Biochemist: The site on this target, a SecDF P1 head subdomain domain-containing protein from an unclassified Curtobacterium, mixes glycine-rich loops with short nonpolar side chains and a few charges. How does a nanobody grip that?

Target: MKGPRFTRLAAAAGLVAVLTGCATQAPPADGPAMKSLQLRAVVSEVEEACTAPPVTTDVAASACDQDGATTYRLAKSLGSITPTSAHLSDGEGAGGSIVLQLDRTDSDVLASATRETIDERMAILLDGRVISAPQVMEPLTGGEVTLAFGSSAEAREVDDRLRATTSEDSR

Starting nanobody: QVQLVESGGGLVQPGGRLRLSCAASGFIFFGTLLQWYRQSPGTERELVAAIMDPGGNPDYGDSVKGRFTISRDNAKTTVYLEMNSLKPEDTATYYCSAIGFLRQYWGRGTQVTVSS

This is the structural model for those sequences.
Amino acid sequence: MKGPRFTRLAAAAGLVAVLTGCATQAPPADGPAMKSLQLRAVVSEVEEACTAPPVTTDVAASACDQDGATTYRLAKSLGSITPTSAHLSDGEGAGGSIVLQLDRTDSDVLASATRETIDERMAILLDGRVISAPQVMEPLTGGEVTLAFGSSAEAREVDDRLRATTSEDSR
Amino acid sequence: QVQLVESGGGLVQPGGRLRLSCAASGFIFFGTLLQWYRQSPGTERELVAAIMDPGGNPDYGDSVKGRFTISRDNAKTTVYLEMNSLKPEDTATYYCSAIGFLRQYWGRGTQVTVSS
């Protein structure tokens, strides 16, 4: 559980002057916040040029993979997880993977989602596009997720995007 | 249950060749990144070669590029490492690995020793 709701927040006291209901502002981000990953069952997929927009809702939708070469039809959202850390494991020159750590709440979300998709494929979306769609063989309850990529360049790109903060552009 | 069992290690002369096999059971190869790693005593495990599904190109670590070839036989659920022009520096325990289903799985390893 990440605690924006209950951050023990020395900072909580400081918001007096700016009570217009804006998002938190005063402290810089606690380091780069990691982006959320949405989880969905795969209904079908076809290798064809994809024109679907990035997914922004929880209802069933079509989505593109990273390259726009595959179009997925996805069931409704099974939930979202926000990693507490990510470790890129790309070795020298061969393939790549990202190991994600989850807190207890998001581990439970993943466990539930993987339980619902046993023997099916579960798509993992970043910024509304599918970055991975592995088959689920068993419920994942350990709070650790490993994503596989066919190249170290691809793994690195996903890792960079996971770490990108939502900036308050043009402030 | 996912299992990976390596075989084909042994003692070989410098300049020789060896073919490692990794028999997999309990899963299909689709959507799985198949890898070979190696580790010498006192060193960290080094990624040697990787191959994903039929749509992916094989990839190799710099120290073995041009000498080693990874391949797979989906019908036998087996991944191979063909090692040519072996050098004493290739002496290590070689491990098969699969990343799939949101987890990484490892074999027990097979020893390769390159010595005159």

Structural biologist: We can compare candidates against a template, the best design so far, numbering each chain sequentially rather than by an antibody scheme. All structures and binding effects here are predictions and may be mistaken.

Biochemist: In the binder's CDR1, Leu33 rests on target Ala148. What does Leu33Ala do?

Structural biologist: It ranks lower, with no reliable binding pose. Alanine is probably too short to cover that small target residue. The template keeps leucine.

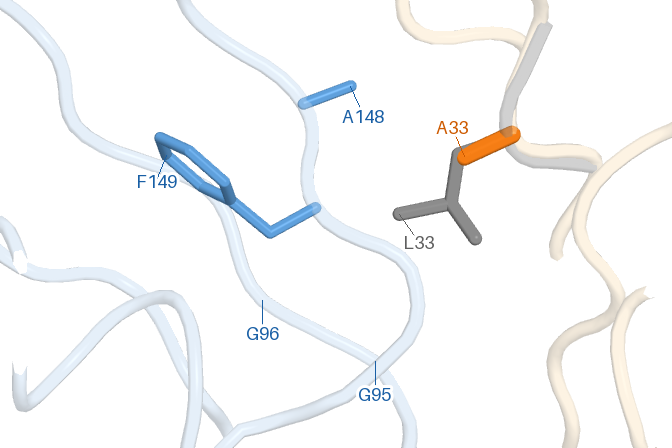
Leu33Ala overlaid on the template's pose near target Gly95, Gly96, Ala148 and Phe149, with the old side chain gray, the new one orange and the target blue. Only one of the repeated predictions is pictured each time, with dashes for its possible hydrogen bonds; the discussion ignores those that don't recur across predictions.

Biochemist: Phe101 in CDR3 lies against target Met137. What about Phe101Thr?

Structural biologist: The ranking is essentially unchanged, so the template stays. Threonine still touches Met137, while binder Ile28 gains target Gln135 and binder Leu102 loses target Val145. The ring seems dispensable in this setting.

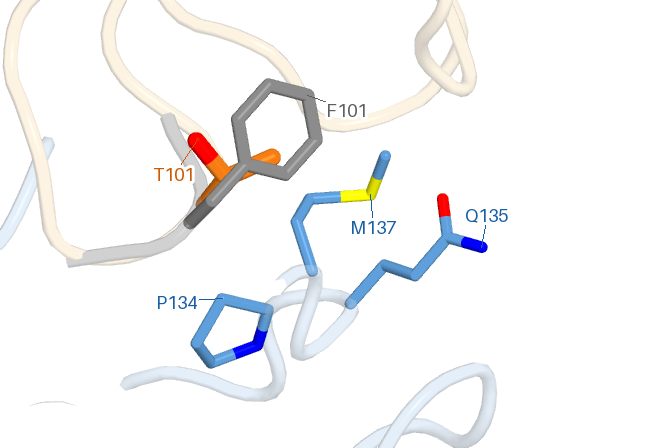
Phe101Thr with target Pro134, Gln135 and Met137.

Biochemist: Met52Phe and Asp53Asn come together in CDR2. Met52 touches target Gly150, and Asp53 has no lasting contact.

Structural biologist: This candidate outperforms the template in silico and replaces it. Phe52 spans target Ala148, Phe149 and Gly150, and binder Leu33 picks up target Gly95. Asn53 makes no lasting contact either. A flat ring plausibly suits the exposed backbone around glycine, though removing the neighboring charge could also contribute.

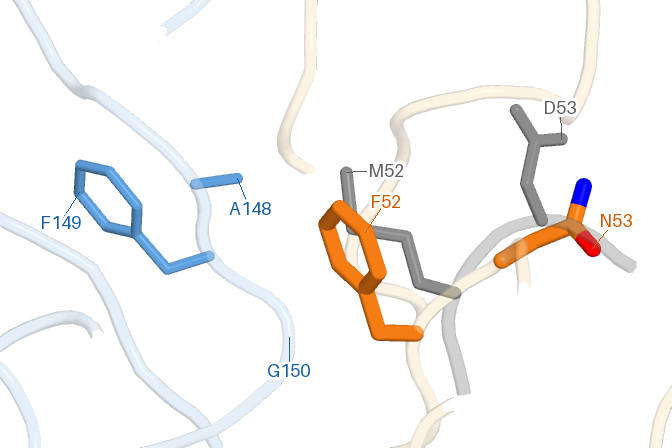
Met52Phe and Asp53Asn with target Ala148, Phe149 and Gly150.

Biochemist: Suppose Phe52Met takes that ring away, alongside Arg103Lys in CDR3. Arg103 forms a salt bridge with target Glu138 and leans on Leu140.

Structural biologist: Predicted affinity is lower, and neither change is kept. Lysine preserves both contacts, but Met52 misses target Ala148 and binder Leu33 loses target Gly96. Reduced packing may be responsible, although the two changes cannot be separated.

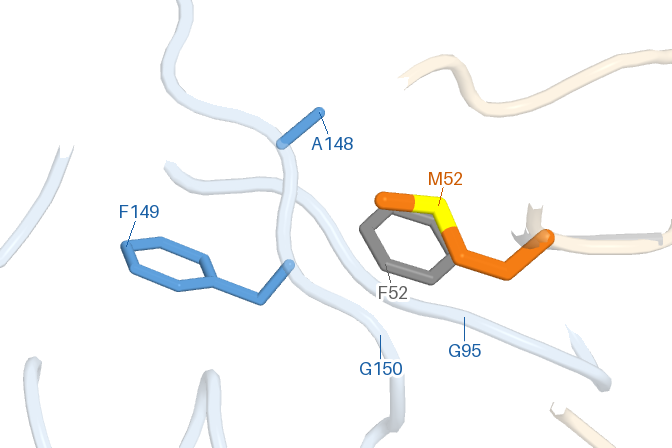
Phe52Met, with the template overlaid on the new pose, near target Gly95, Ala148, Phe149 and Gly150.

Biochemist: Leu102 in CDR3 sits among target Pro134, Leu140 and Val145, with a backbone-to-backbone hydrogen bond to Thr146. How does Leu102Arg fare?

Structural biologist: It is a far poorer predicted binder and is dropped. No convincing pose emerges, presumably because this nonpolar pocket accommodates neither arginine's length nor its charge.

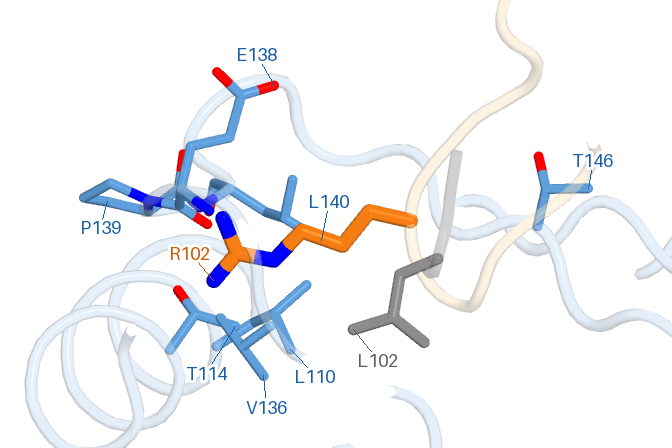
Leu102Arg overlaid on the template's pose near target Val136, Glu138, Leu140 and Thr146.

Biochemist: Phe30 in CDR1 only grazes target Arg121. And Phe30Arg?

Structural biologist: That ranks higher and becomes the template. Arg30 has no persistent target contact. Elsewhere, binder Gln35 gains a hydrogen bond to the backbone of target Gly95, and binder Leu47 and Ala50 settle against that glycine. Binder Leu33 leaves it, and binder Tyr105 loses a hydrogen bond to target Glu138. Any benefit looks indirect.

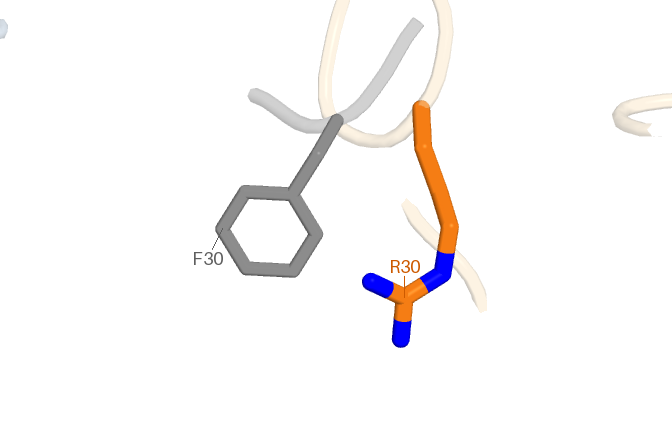
Phe30Arg, with the template overlaid on the new pose and no target residue near enough to draw.

Biochemist: Phe52 now covers target Gly96 and Phe149 through Ser152, while Ile99 in CDR3 touches target Thr146 and Ala148. What follows from Phe52Lys with Ile99Val?

Structural biologist: The pair underperforms in silico and is set aside. The pose shifts: Lys52 forms a salt bridge with target Glu154, and binder Val99 retains only Ala148. Binder Gln35 and Ala50 lose target Gly95. The bridge and some new contacts elsewhere apparently fail to repay those losses, but either change could be responsible.

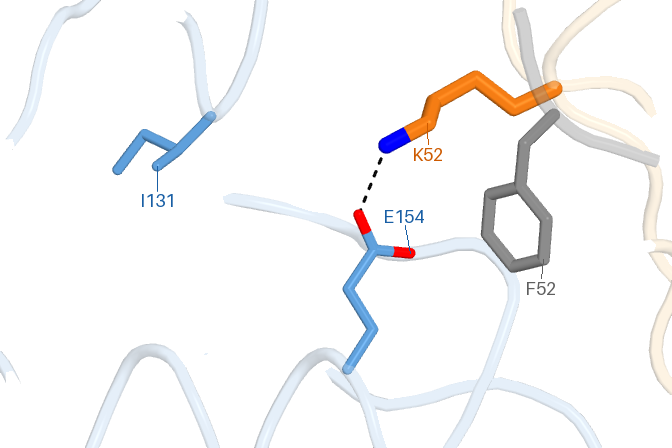
Phe52Lys, with the template overlaid on the new pose, near target Ile131 and Glu154.

Biochemist: What about Phe52Ser alone, where the ring covers that same stretch?

Structural biologist: It ranks far lower and yields no dependable pose. Serine probably cannot bridge the target's two glycine-containing loops as the ring does, so Phe52 stays.

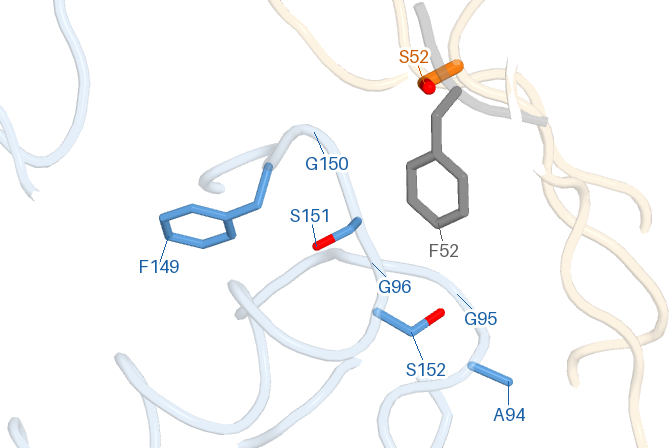
Phe52Ser overlaid on the template's pose near target Ala94 through Gly96 and Phe149 through Ser152.

Biochemist: Gln104 in CDR3 just brushes target Thr146. How does Gln104Tyr compare?

Structural biologist: It is computed to be unfavorable, and glutamine remains. Yet the tyrosine hydrogen-bonds to target Ser89 and Ser97 and lies against target Ser89, Val99 and Thr146. Those added contacts do not explain the outcome.

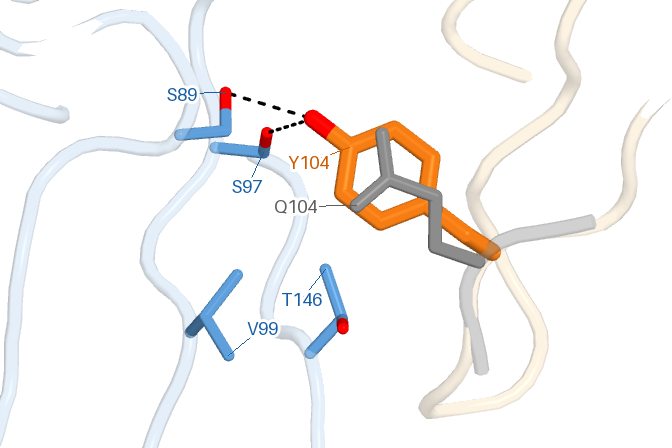
Gln104Tyr with target Ser89, Ser97, Val99 and Thr146.

Biochemist: Gly100, also in CDR3, has no consistent contact with the target. What happens with Gly100Pro?

Structural biologist: Predicted affinity is much higher, making this the template. Pro100 nestles against target Met137. Proline also restricts the backbone, so it may hold the loop in a shape that presents its neighbors to the target.

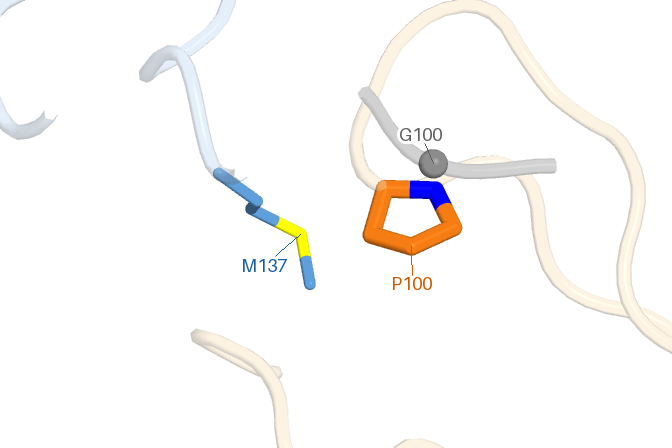
Gly100Pro with target Met137.

Biochemist: Ala50 in CDR2 meets target Gly95. What is the effect of Ala50Ile?

Structural biologist: The candidate ranks much lower and is discarded. Ile50 still touches Gly95, but binder Phe52 and Asp59 lose target Ser152, and Asp59 also loses target Ala94. The branched side chain likely props the surfaces apart.

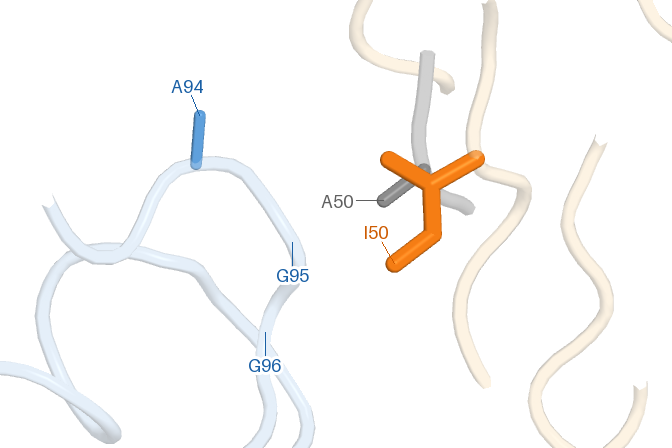
Ala50Ile with target Ala94, Gly95 and Gly96.

Biochemist: Leu33 currently lies on target Gly96 and Ala148. And Leu33His?

Structural biologist: It underperforms badly in silico, so leucine stays. Histidine keeps both contacts and hydrogen-bonds to the backbone of target Gly95, while binder Phe52 loses target Ser152. Burying a polar ring may cost more than that bond returns.

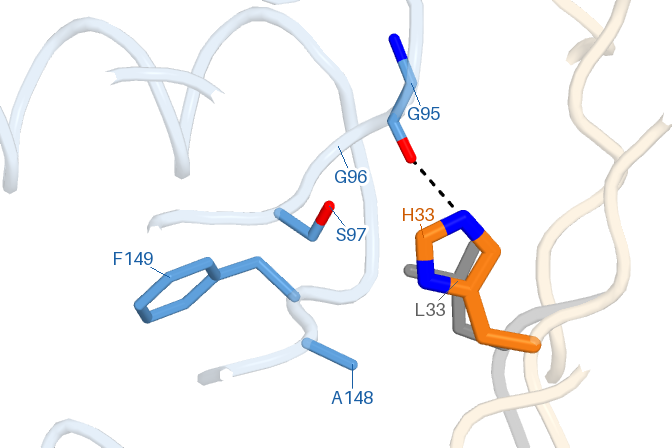
Leu33His with target Gly95, Gly96, Ser97, Ala148 and Phe149.

Biochemist: Consider Leu33Asp with Leu102Val. Leu33 has those same partners, and Leu102 touches target Ile124, Pro134, Leu140 and Val145 while bonding to the Thr146 backbone.

Structural biologist: This is a much poorer predicted binder, without a credible pose, and the template stands. Aspartate would put charge on a nonpolar patch, and valine may underfill the pocket. Either or both could matter.

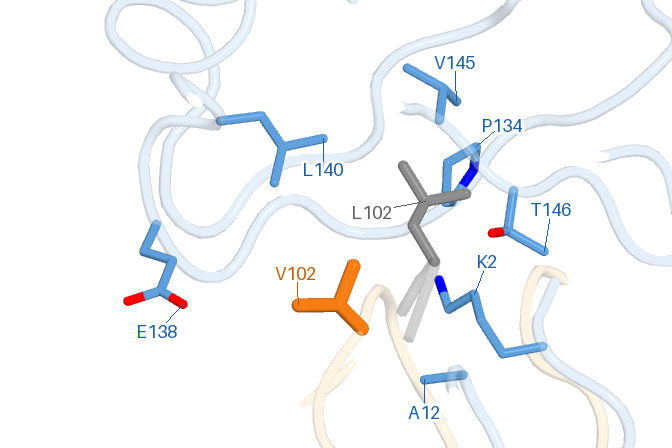
Leu102Val with target Pro134, Glu138, Leu140, Val145 and Thr146.

Biochemist: What about Gly56Arg in CDR2 with Phe101Tyr? Gly56 scarcely reaches target Gly150, and Phe101 now contacts target Pro134, Met137, Glu138 and Leu140.

Structural biologist: Together they are computed to be strongly unfavorable and are not retained. Arg56 touches Gly150 and forms a salt bridge with target Glu154, but the pose moves and Tyr101 keeps only Met137. Binder Gln35 loses its hydrogen bond, and binder Phe52 loses target Gly96 and Ser151. The displacement probably outweighs the bridge, whichever change causes it.

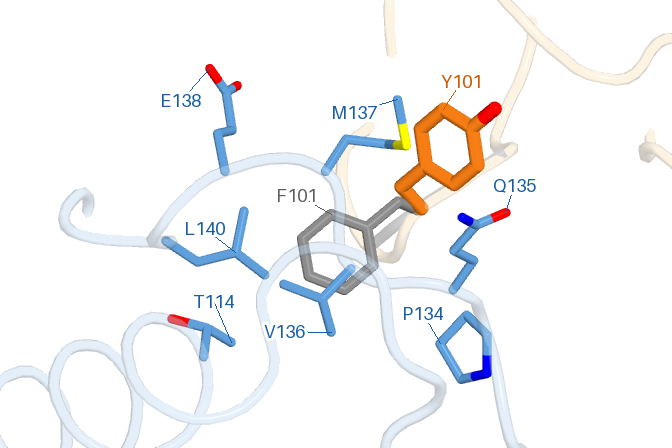
Phe101Tyr with target Pro134, Met137, Glu138 and Leu140.

Biochemist: And Ala50Val with Phe52Glu? Both old residues touch target Gly95, and Phe52 also covers Gly96 and Gly150 through Ser152.

Structural biologist: Predicted affinity is far lower, no trustworthy pose is found, and the template holds. Crowding at 50 and replacing the ring with a charge are both plausible causes.

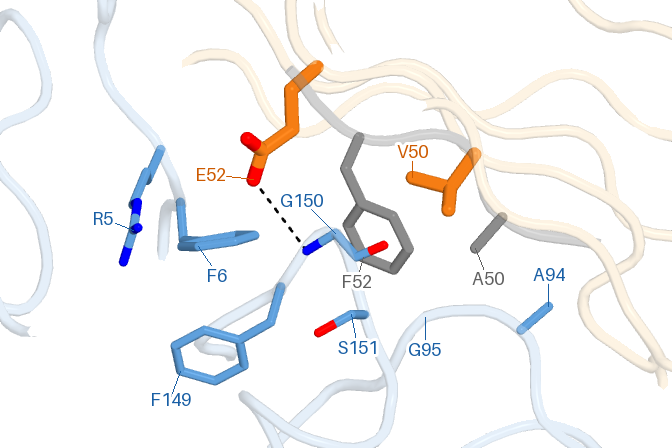
Phe52Glu and Ala50Val near target Ala94, Gly95, Phe149, Gly150 and Ser151.

Biochemist: Which design comes out best overall?

Structural biologist: The one carrying Phe30Arg, Met52Phe, Asp53Asn and Gly100Pro. It ranks far higher than the start, and its interface is predicted with confidence.

Its sequence: QVQLVESGGGLVQPGGRLRLSCAASGFIFRGTLLQWYRQSPGTERELVAAIFNPGGNPDYGDSVKGRFTISRDNAKTTVYLEMNSLKPEDTATYYCSAIPFLRQYWGRGTQVTVSS

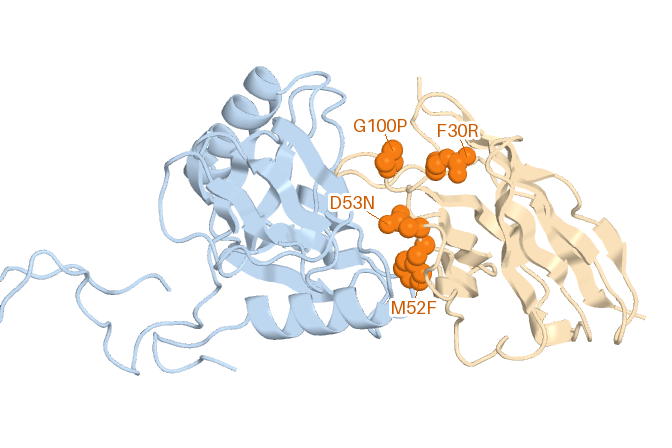
The whole final complex, with the target pale blue, the binder pale orange and side chains differing from the start as orange spheres.

Biochemist: So what does this target want from a binder?

Structural biologist: The predictions favor close, largely nonpolar packing in two regions. Around target Gly95, Gly96 and Ala148 through Ser152, they favor binder Leu33, a small Ala50 and an aromatic Phe52, with Gln35 bonding to the Gly95 backbone. In CDR3, they favor Pro100 against target Met137 and Leu102 in the nonpolar pocket, its backbone paired with target Thr146. Binder Leu47, Ile99 and Phe101 add packing, though threonine is tolerated at 101 in the starting design. Salt bridges join binder Arg103 to target Glu138 and binder Asp59 to target Arg156, and Arg30 is favored without touching the target.

The predictions argue against shrinking 33 or 52, making either polar, enlarging 50, charging 102 or placing tyrosine at 104. They also disfavor candidates that gain a hydrogen bond or salt bridge while loosening the existing fit.